# Interface variants of a minibinder against an AcrR family regulator

The binder covered a largely helical surface of an AcrR family transcriptional regulator from Actinomycetes, where acidic side chains and histidines lay beside a patch of arginines and valines. The 68-residue minibinder met this surface with its first and third helices.

Target sequence: MAESMNRADARRNRVRIVDAARAAFSDHGLEVSAAAVARHAGVGTATLYRHFPTRSDLIDAVFGHEIEHCLAILADAARTSDPWRGLGKALDAVVELELAAPGLASLITTSDRSAPLLEGFDRHVRQDLERLAARVRDTREARPDLTSGDIALLLTGVRAIAVGGGPHIRARCRRYITLITEGLRRHP

Starting binder sequence: MTKRDARRARRIASAAESALIYAELAGDEEIAERARRLLEAVERGDRTPNELAREFHRIVTEFERRER

Co-folded model of the target and the binder:
Amino acid sequence: MAESMNRADARRNRVRIVDAARAAFSDHGLEVSAAAVARHAGVGTATLYRHFPTRSDLIDAVFGHEIEHCLAILADAARTSDPWRGLGKALDAVVELELAAPGLASLITTSDRSAPLLEGFDRHVRQDLERLAARVRDTREARPDLTSGDIALLLTGVRAIAVGGGPHIRARCRRYITLITEGLRRHP
Amino acid sequence: MTKRDARRARRIASAAESALIYAELAGDEEIAERARRLLEAVERGDRTPNELAREFHRIVTEFERRER
């Protein structure tokens, strides 16, 4: 009985912390302080750190679904029957990830201006981008010099558009995606 | 299991714990049971992170539909 009540209390505290963090991250981005999250959740900072020892743990609890959905779409792109559709979905997934919270898409895209674009990604994402580039080239509808670095550039660019925000942001991102993917087409 | 794969699985587990609690509060036992099974799959380690993500996406999509 006491152990069961204690676990129920911990679950309620966890939900309060996640809800407060989601609101704070969505409004202010991923850099919001742990103290601000704890205060908004109505819990002590010791309680917050017991549930979420690191900022990454908290981000995972709040946005793990969105992050993993985006990563799964990237992994699936080379396995779809139409890699152009896969590319479009990958770009759109990155937009939606950034719109969930400012800075969120940078977890899977590079923002390091000093590194070559593709080398800023982890190995598994790089492999997915390499496969996607090869699949798009294999359609013979794309420019023959397309590289995985070009796809990384497109992902970084669409994230930058999404960061800008403003009215009709989803329609603007969709327009951008249309224009840049048409630019990949082979010309006679 | 790599450290990256373990972290990704934990990320999904964290989201699934939240979904379980919300489903229980809503009285949606079907969604709650699906979330529990996903958490068990994470513990077993018999699925890739991408497979877990796809299954969890299906759970969330259905839960949102039923709450309309």
């Amino acid at each position: 009985m006491a152990e069961s009540m204690n676990r129920a209390d911990a679950r309620r505290n966890r939900v309060r912390i996640v809800d407060a963090a989601r609101a704070a991250f969505s409004d202010h981005g991923l850099e919001v302080s742990a103290a601000a999250v704890a205060r908004h959740a109505g819990v002590g900072t010791a309680t917050l750190y017991r549930h979420f020892p690191t900022r990454s743990d908290l981000i995972d609890a709040v946005f793990g679904h969105e992050i993993e959905h985006c990563l799964a779409i990237l992994a699936d792109a080379a396995r779809t029957s139409d890699p152009w559709r896969g590319l479009g979905k990958a770009l759109d997934a990155v937009v939606e990830l950034e719109l969930a919270a400012p800075g969120l898409a940078s977890l899977i895209t590079t923002s390091d201006r000093s590194a070559p674009l593709l080398e800023g990604f982890d190995r598994h994402v790089r492999q997915d981008l390499e496969r996607l580039a090869a699949r798009v080239r294999d359609t013979r509808e794309a420019r023959p010099d397309l590289t995985s670095g070009d796809i990384a550039l497109l992902l970084t660019g669409v994230r930058a558009i999404a960061v800008g925000g403003g009215p009709h942001i989803r329609a603007r991102c969709r327009r951008y995606i249309t224009l840049i993917t048409e630019g990949l087409r082979r010309h006679p | 299991m790599t450290k990256r794969d373990a972290r990704r699985a934990r990320r999904i587990a964290s989201a699934a714990e939240s979904a379980l609690i919300y489903a229980e509060l809503a009285g949606d036992e079907e969604i709650a049971e699906r979330a529990r099974r996903l958490l068990e799959a994470v513990e077993r380690g018999d699925r890739t992170p991408n497979e877990l993500a796809r299954e969890f996406h299906r759970i969330v999509t259905e839960f949102e539909r039923r709450e309309r």

All structures were predicted and all outcomes were computed from the modelled interfaces, with nothing measured experimentally. Each design was made from, and compared with, the best one so far, termed the incumbent. Mutations always refer to the binder.

## The central contacts and the amino terminus

F56Q was judged a loser for predicted binding. In helix 3, binder F56 had packed against target H65, whereas the glutamine variant could not be placed on the target with confidence. A polar amide may have been a poor substitute for nonpolar surface against the histidine ring.

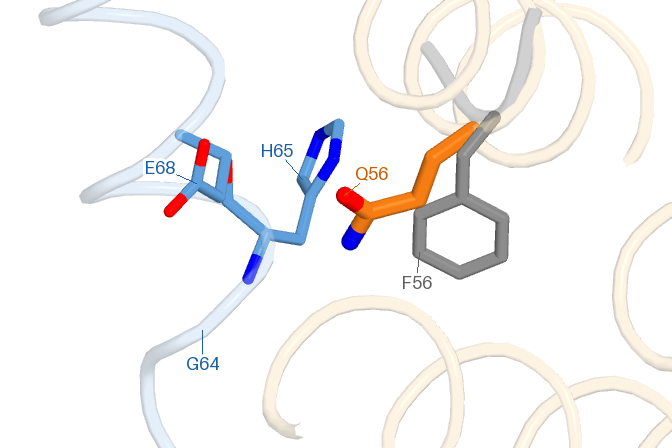
F56Q overlaid on the earlier pose near target G64, H65 and E68, with the old side chain gray, the new one orange and target residues blue. Throughout, dashed lines are the polar contacts of just the one model drawn; the text goes by what most predictions agree on, which may be fewer bonds.

Next to the incumbent, still the starting design, the R11Q variant was predicted to bind worse. Binder R11, in helix 1, had lain against target D60, G64, I67 and E68, forming salt bridges with D60 and E68. The variant had no reliable pose, plausibly because glutamine lacked the charge and reach to span those carboxylates.

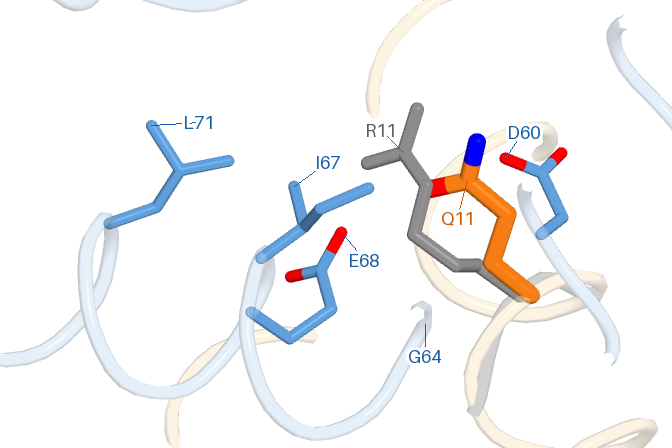
R11Q overlaid on the earlier pose near target D60, G64, I67, E68 and L71.

When the binder took on T2S+R4D, the result was an improvement in modelled binding, and this design became the incumbent. Binder position 2, in a loop, made no persistent contact with either side chain. In helix 1, R4 had packed against target D122 and H124, with a salt bridge to the former and a hydrogen bond to the latter; D4 kept only a hydrogen bond to H124.

The pose also shifted. Binder R7 gained a hydrogen bond to the backbone of target L117 and binder I21 met target R12, while binder H57 and V60 lost their packing against target H65. These exchanges did not clearly explain the gain, and neither mutation could be credited alone.

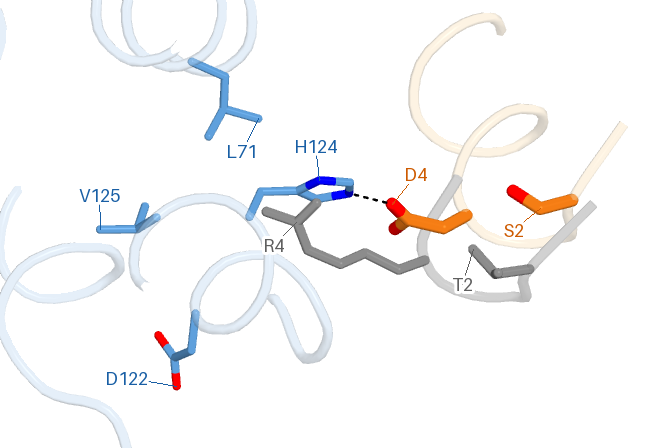
T2S+R4D, shown with target L71, D122, H124 and V125.

R11E+Y22E was annotated as strongly affinity-reducing in the prediction. Binder R11 had paired with target D60 and E68, and binder Y22, farther along helix 1, had hydrogen-bonded to target D19. No dependable complex emerged. Each glutamate would have faced acidic partners, suggesting repulsion, although their effects were not separated.

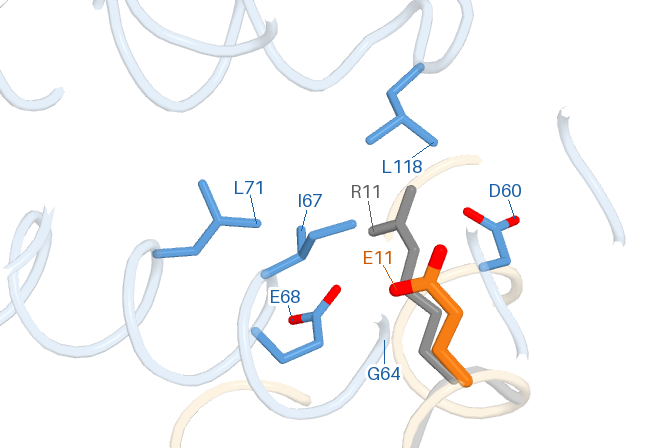
R11E overlaid on the earlier pose near target D60, G64, I67 and E68.

## Helix 3 and the target histidines

In short, H57N likely made binding far worse. Binder H57 had rested against target H69, and the asparagine variant found no well-defined placement. Asparagine can mimic some of histidine's hydrogen bonding, but it may have been too short to preserve this packing.

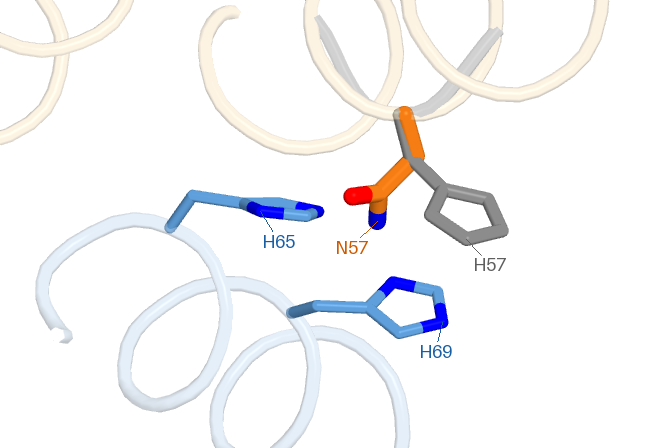
H57N overlaid on the earlier pose beside target H65 and H69.

R54H was judged about neutral for predicted binding and was not carried forward. The salt bridge from binder R54 to target D76 gave way to a hydrogen bond with D76 and packing against target A72. Elsewhere, binder R7 lost its links to target S56, D60 and the L117 backbone. The ion pair at position 54 therefore appeared replaceable.

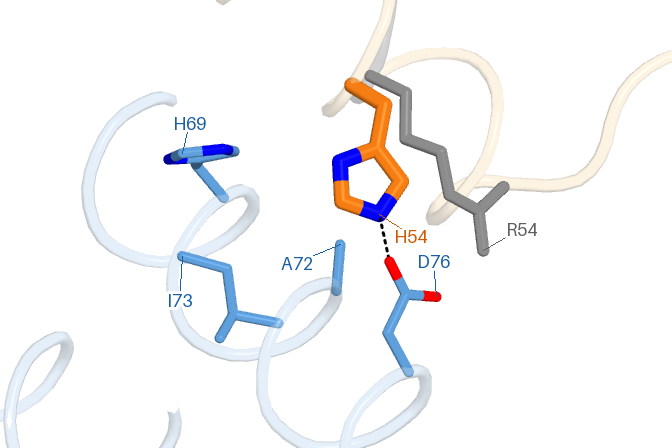
R54H, shown with target H69, A72, I73 and D76.

Relative to the incumbent, the F56W variant was expected to bind worse. Like phenylalanine, tryptophan packed against target H65, and it added a hydrogen bond to that residue. The extra bond brought no net benefit, perhaps because the bulky indole fitted less easily between the helices.

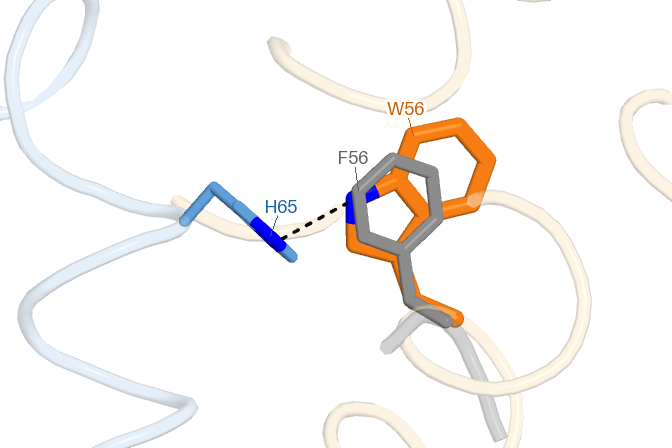
F56W beside target H65.

Introducing F56L produced a large improvement in computed binding, and the mutation joined T2S+R4D in the incumbent. Leucine retained the packing against target H65. Binder H57 and V60 again packed against that histidine, and H57 also hydrogen-bonded to it, while binder R7 lost its hydrogen bond to target S56. Together with the glutamine and tryptophan results, this suggested that position 56 suited a nonpolar side chain compact enough to let its neighbors close around H65.

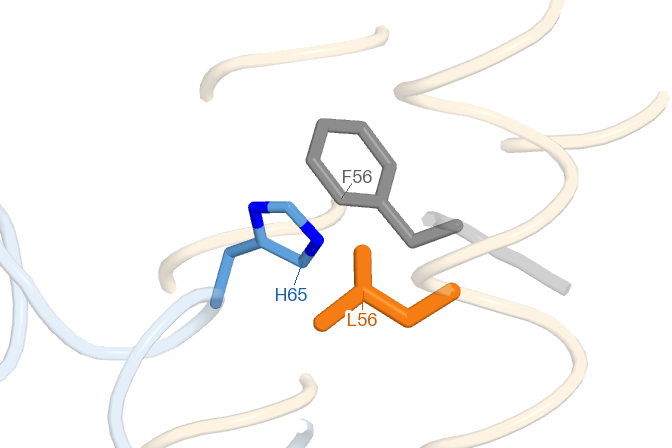
F56L beside target H65.

E67R was classed as affinity-enhancing in the model and was also carried forward. Neither side chain at this position, near the end of helix 3, made lasting contact with the target. Elsewhere, binder R7 regained its hydrogen bond to target S56, and binder A15 and E17 packed against target G64 and R14, respectively. The charge reversal may have complemented the acidic surface from a distance, but no direct contact explained the gain.

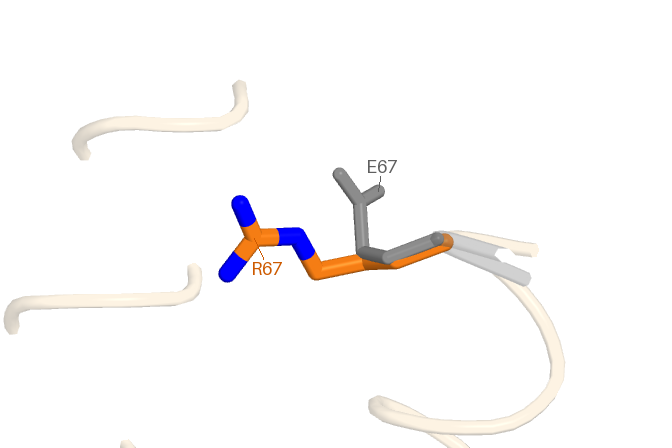
E67R, with no target residue near enough to be drawn.

## The binding faces of helices 1 and 3

In brief, A15N+E17V was likely to bind far worse. In helix 1, binder N15 kept alanine's packing against target G64 and added hydrogen bonds to the backbone of target D60 and to H65. Binder V17 packed against target R14 as glutamate had, but binder I21 lost contact with that arginine. Crowding opposite the glycine or removal of negative charge near R14 could have contributed; the paired mutations left the cause unresolved.

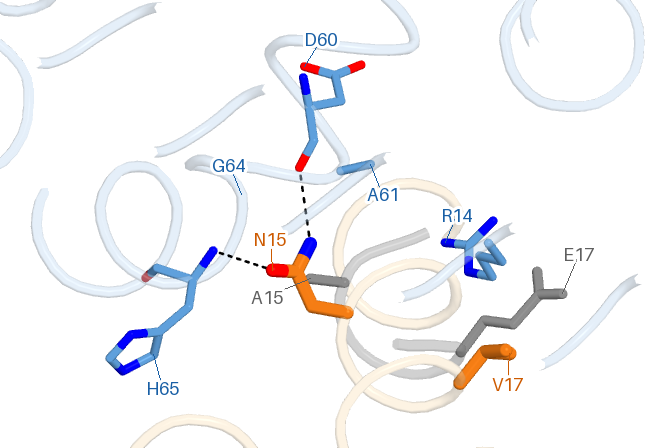
A15N+E17V, shown with target R14, D60, A61, G64 and H65.

A53E was rated a loser for predicted binding by a wide margin. Binder A53, in helix 3, had packed against target E68, and the variant yielded no trustworthy pose. Glutamate would have brought both bulk and like charge to that carboxylate, and either could have disrupted the fit.

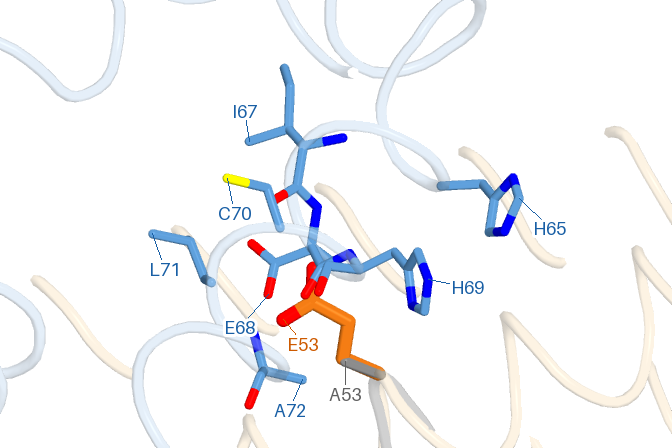
A53E overlaid on the earlier pose near target H65, E68, H69 and A72.

Compared with the updated incumbent, a repeat of R11Q was predicted to bind far worse. Binder R11 had still bridged target D60 and E68 while packing along G64 and I67, and glutamine again left the binder's placement uncertain. The intervening gains had apparently not relieved the dependence on this arginine.

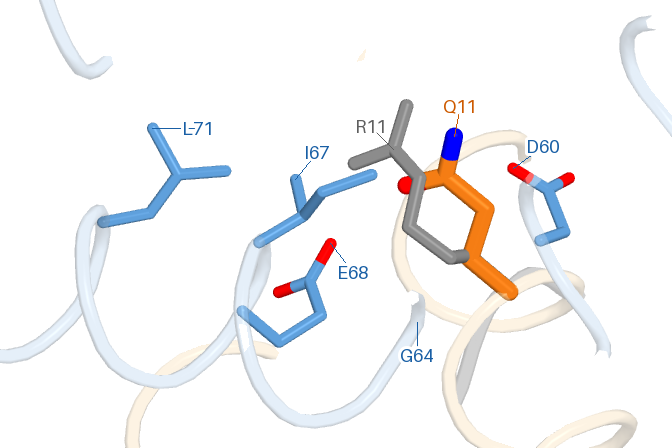
R11Q overlaid on the incumbent's pose near target D60, G64, I67, E68 and L71.

With H57I, the binder suffered a loss of modelled binding. Isoleucine preserved packing against target H69 but gave up histidine's packing and hydrogen bond with target H65. In helix 1, binder S14 gained contact with target A61 and binder E17 formed a salt bridge with target R14, while binder I21 no longer touched R14. An aliphatic side chain thus seemed to fill only part of the role of the polar ring.

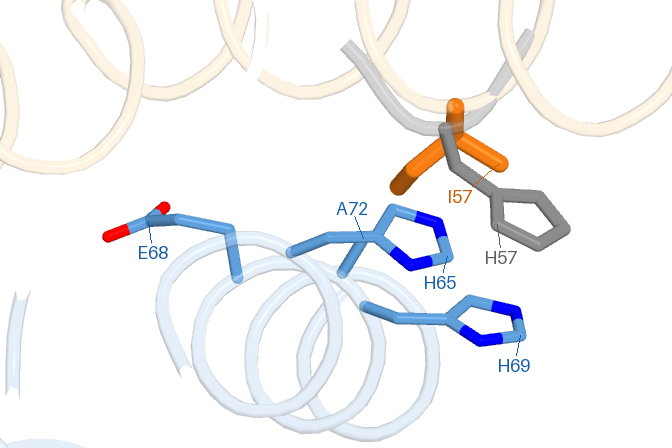
H57I, shown with target H65, E68, H69 and A72.

## Helix 1 and the charged target residues

The computed annotation for E24Y was strongly affinity-reducing. Binder E24, in helix 1, had formed a salt bridge with the target's own R11, and no reliable arrangement was obtained with tyrosine. Loss of the ion pair was a plausible cause, though the bulk of the ring may also have mattered.

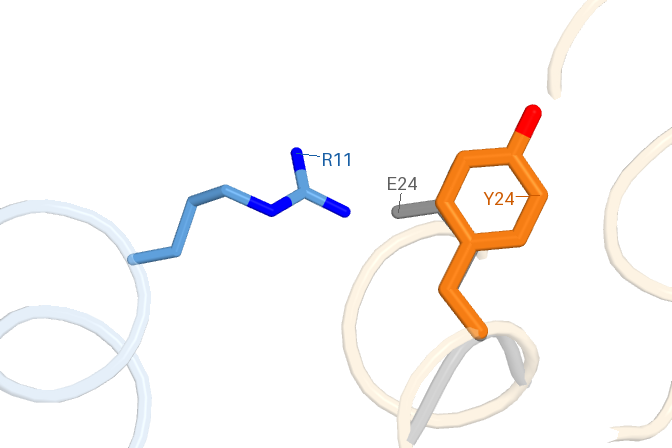
E24Y overlaid on the earlier pose beside target R11.

Put briefly, S18D+H57F likely gave far worse binding. Binder S18, in helix 1, had hydrogen-bonded to target R14, while binder H57 had engaged target H65 and H69. The variant could not be positioned with confidence. Aspartate might have been expected to suit a nearby arginine, and phenylalanine lacked histidine's hydrogen-bonding nitrogens, but the loss could not be assigned to either mutation.

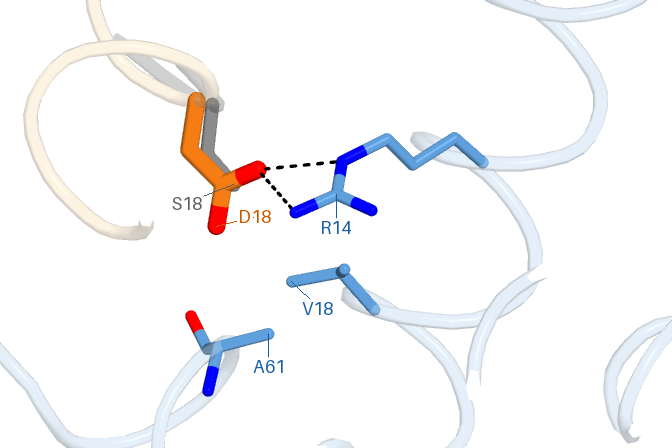
S18D, shown with target R14, V18 and A61.

I12Y was judged a heavy loser for predicted binding. Binder I12, in helix 1, had packed against target E68, and the tyrosine variant gave no convincing complex. Binder R8, R11 and A53 also converged on that glutamate, so there may have been little room for a large ring.

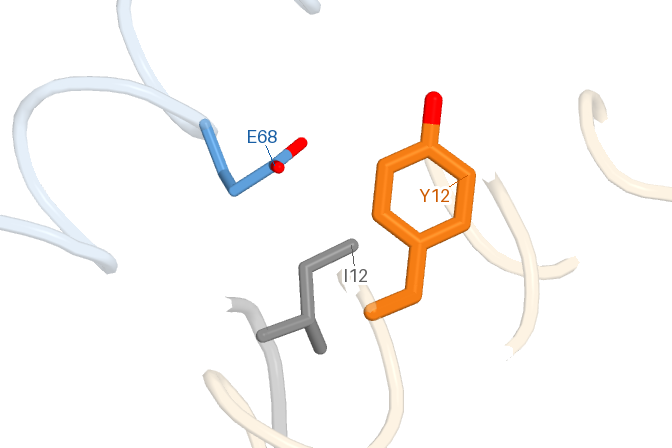
I12Y beside target E68.

## The interface as a whole

The best design in the series was T2S+R4D+F56L+E67R. It had a confidently modelled interface and ranked far above the starting design in predicted binding.

Final binder sequence: MSKDDARRARRIASAAESALIYAELAGDEEIAERARRLLEAVERGDRTPNELARELHRIVTEFERRRR

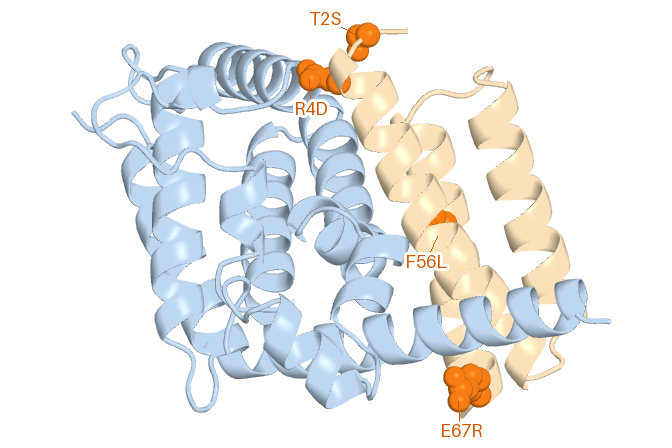
The whole final complex, with the target pale blue, the binder pale orange and the side chains that differ from the start as orange spheres.

On helix 1, the predictions favored arginine at binder position 11 to span target D60 and E68, isoleucine at 12 against target E68, and glutamate at 24 opposite target R11. On helix 3, they favored a small alanine at 53, a compact nonpolar leucine at 56 against target H65, and histidine at 57 to engage target H65 and H69. Binder position 54 accepted either arginine or histidine opposite target D76.

Binder S2 and D4 were favored as a pair, and R67 despite its lack of steady contact. Support for retaining binder A15, E17, S18 and Y22 came only from combined mutations. The predictions disfavored removing the charge at binder position 11 or 24, placing glutamate at 53, or introducing a larger aromatic side chain at 12 or 56, even where it added a hydrogen bond.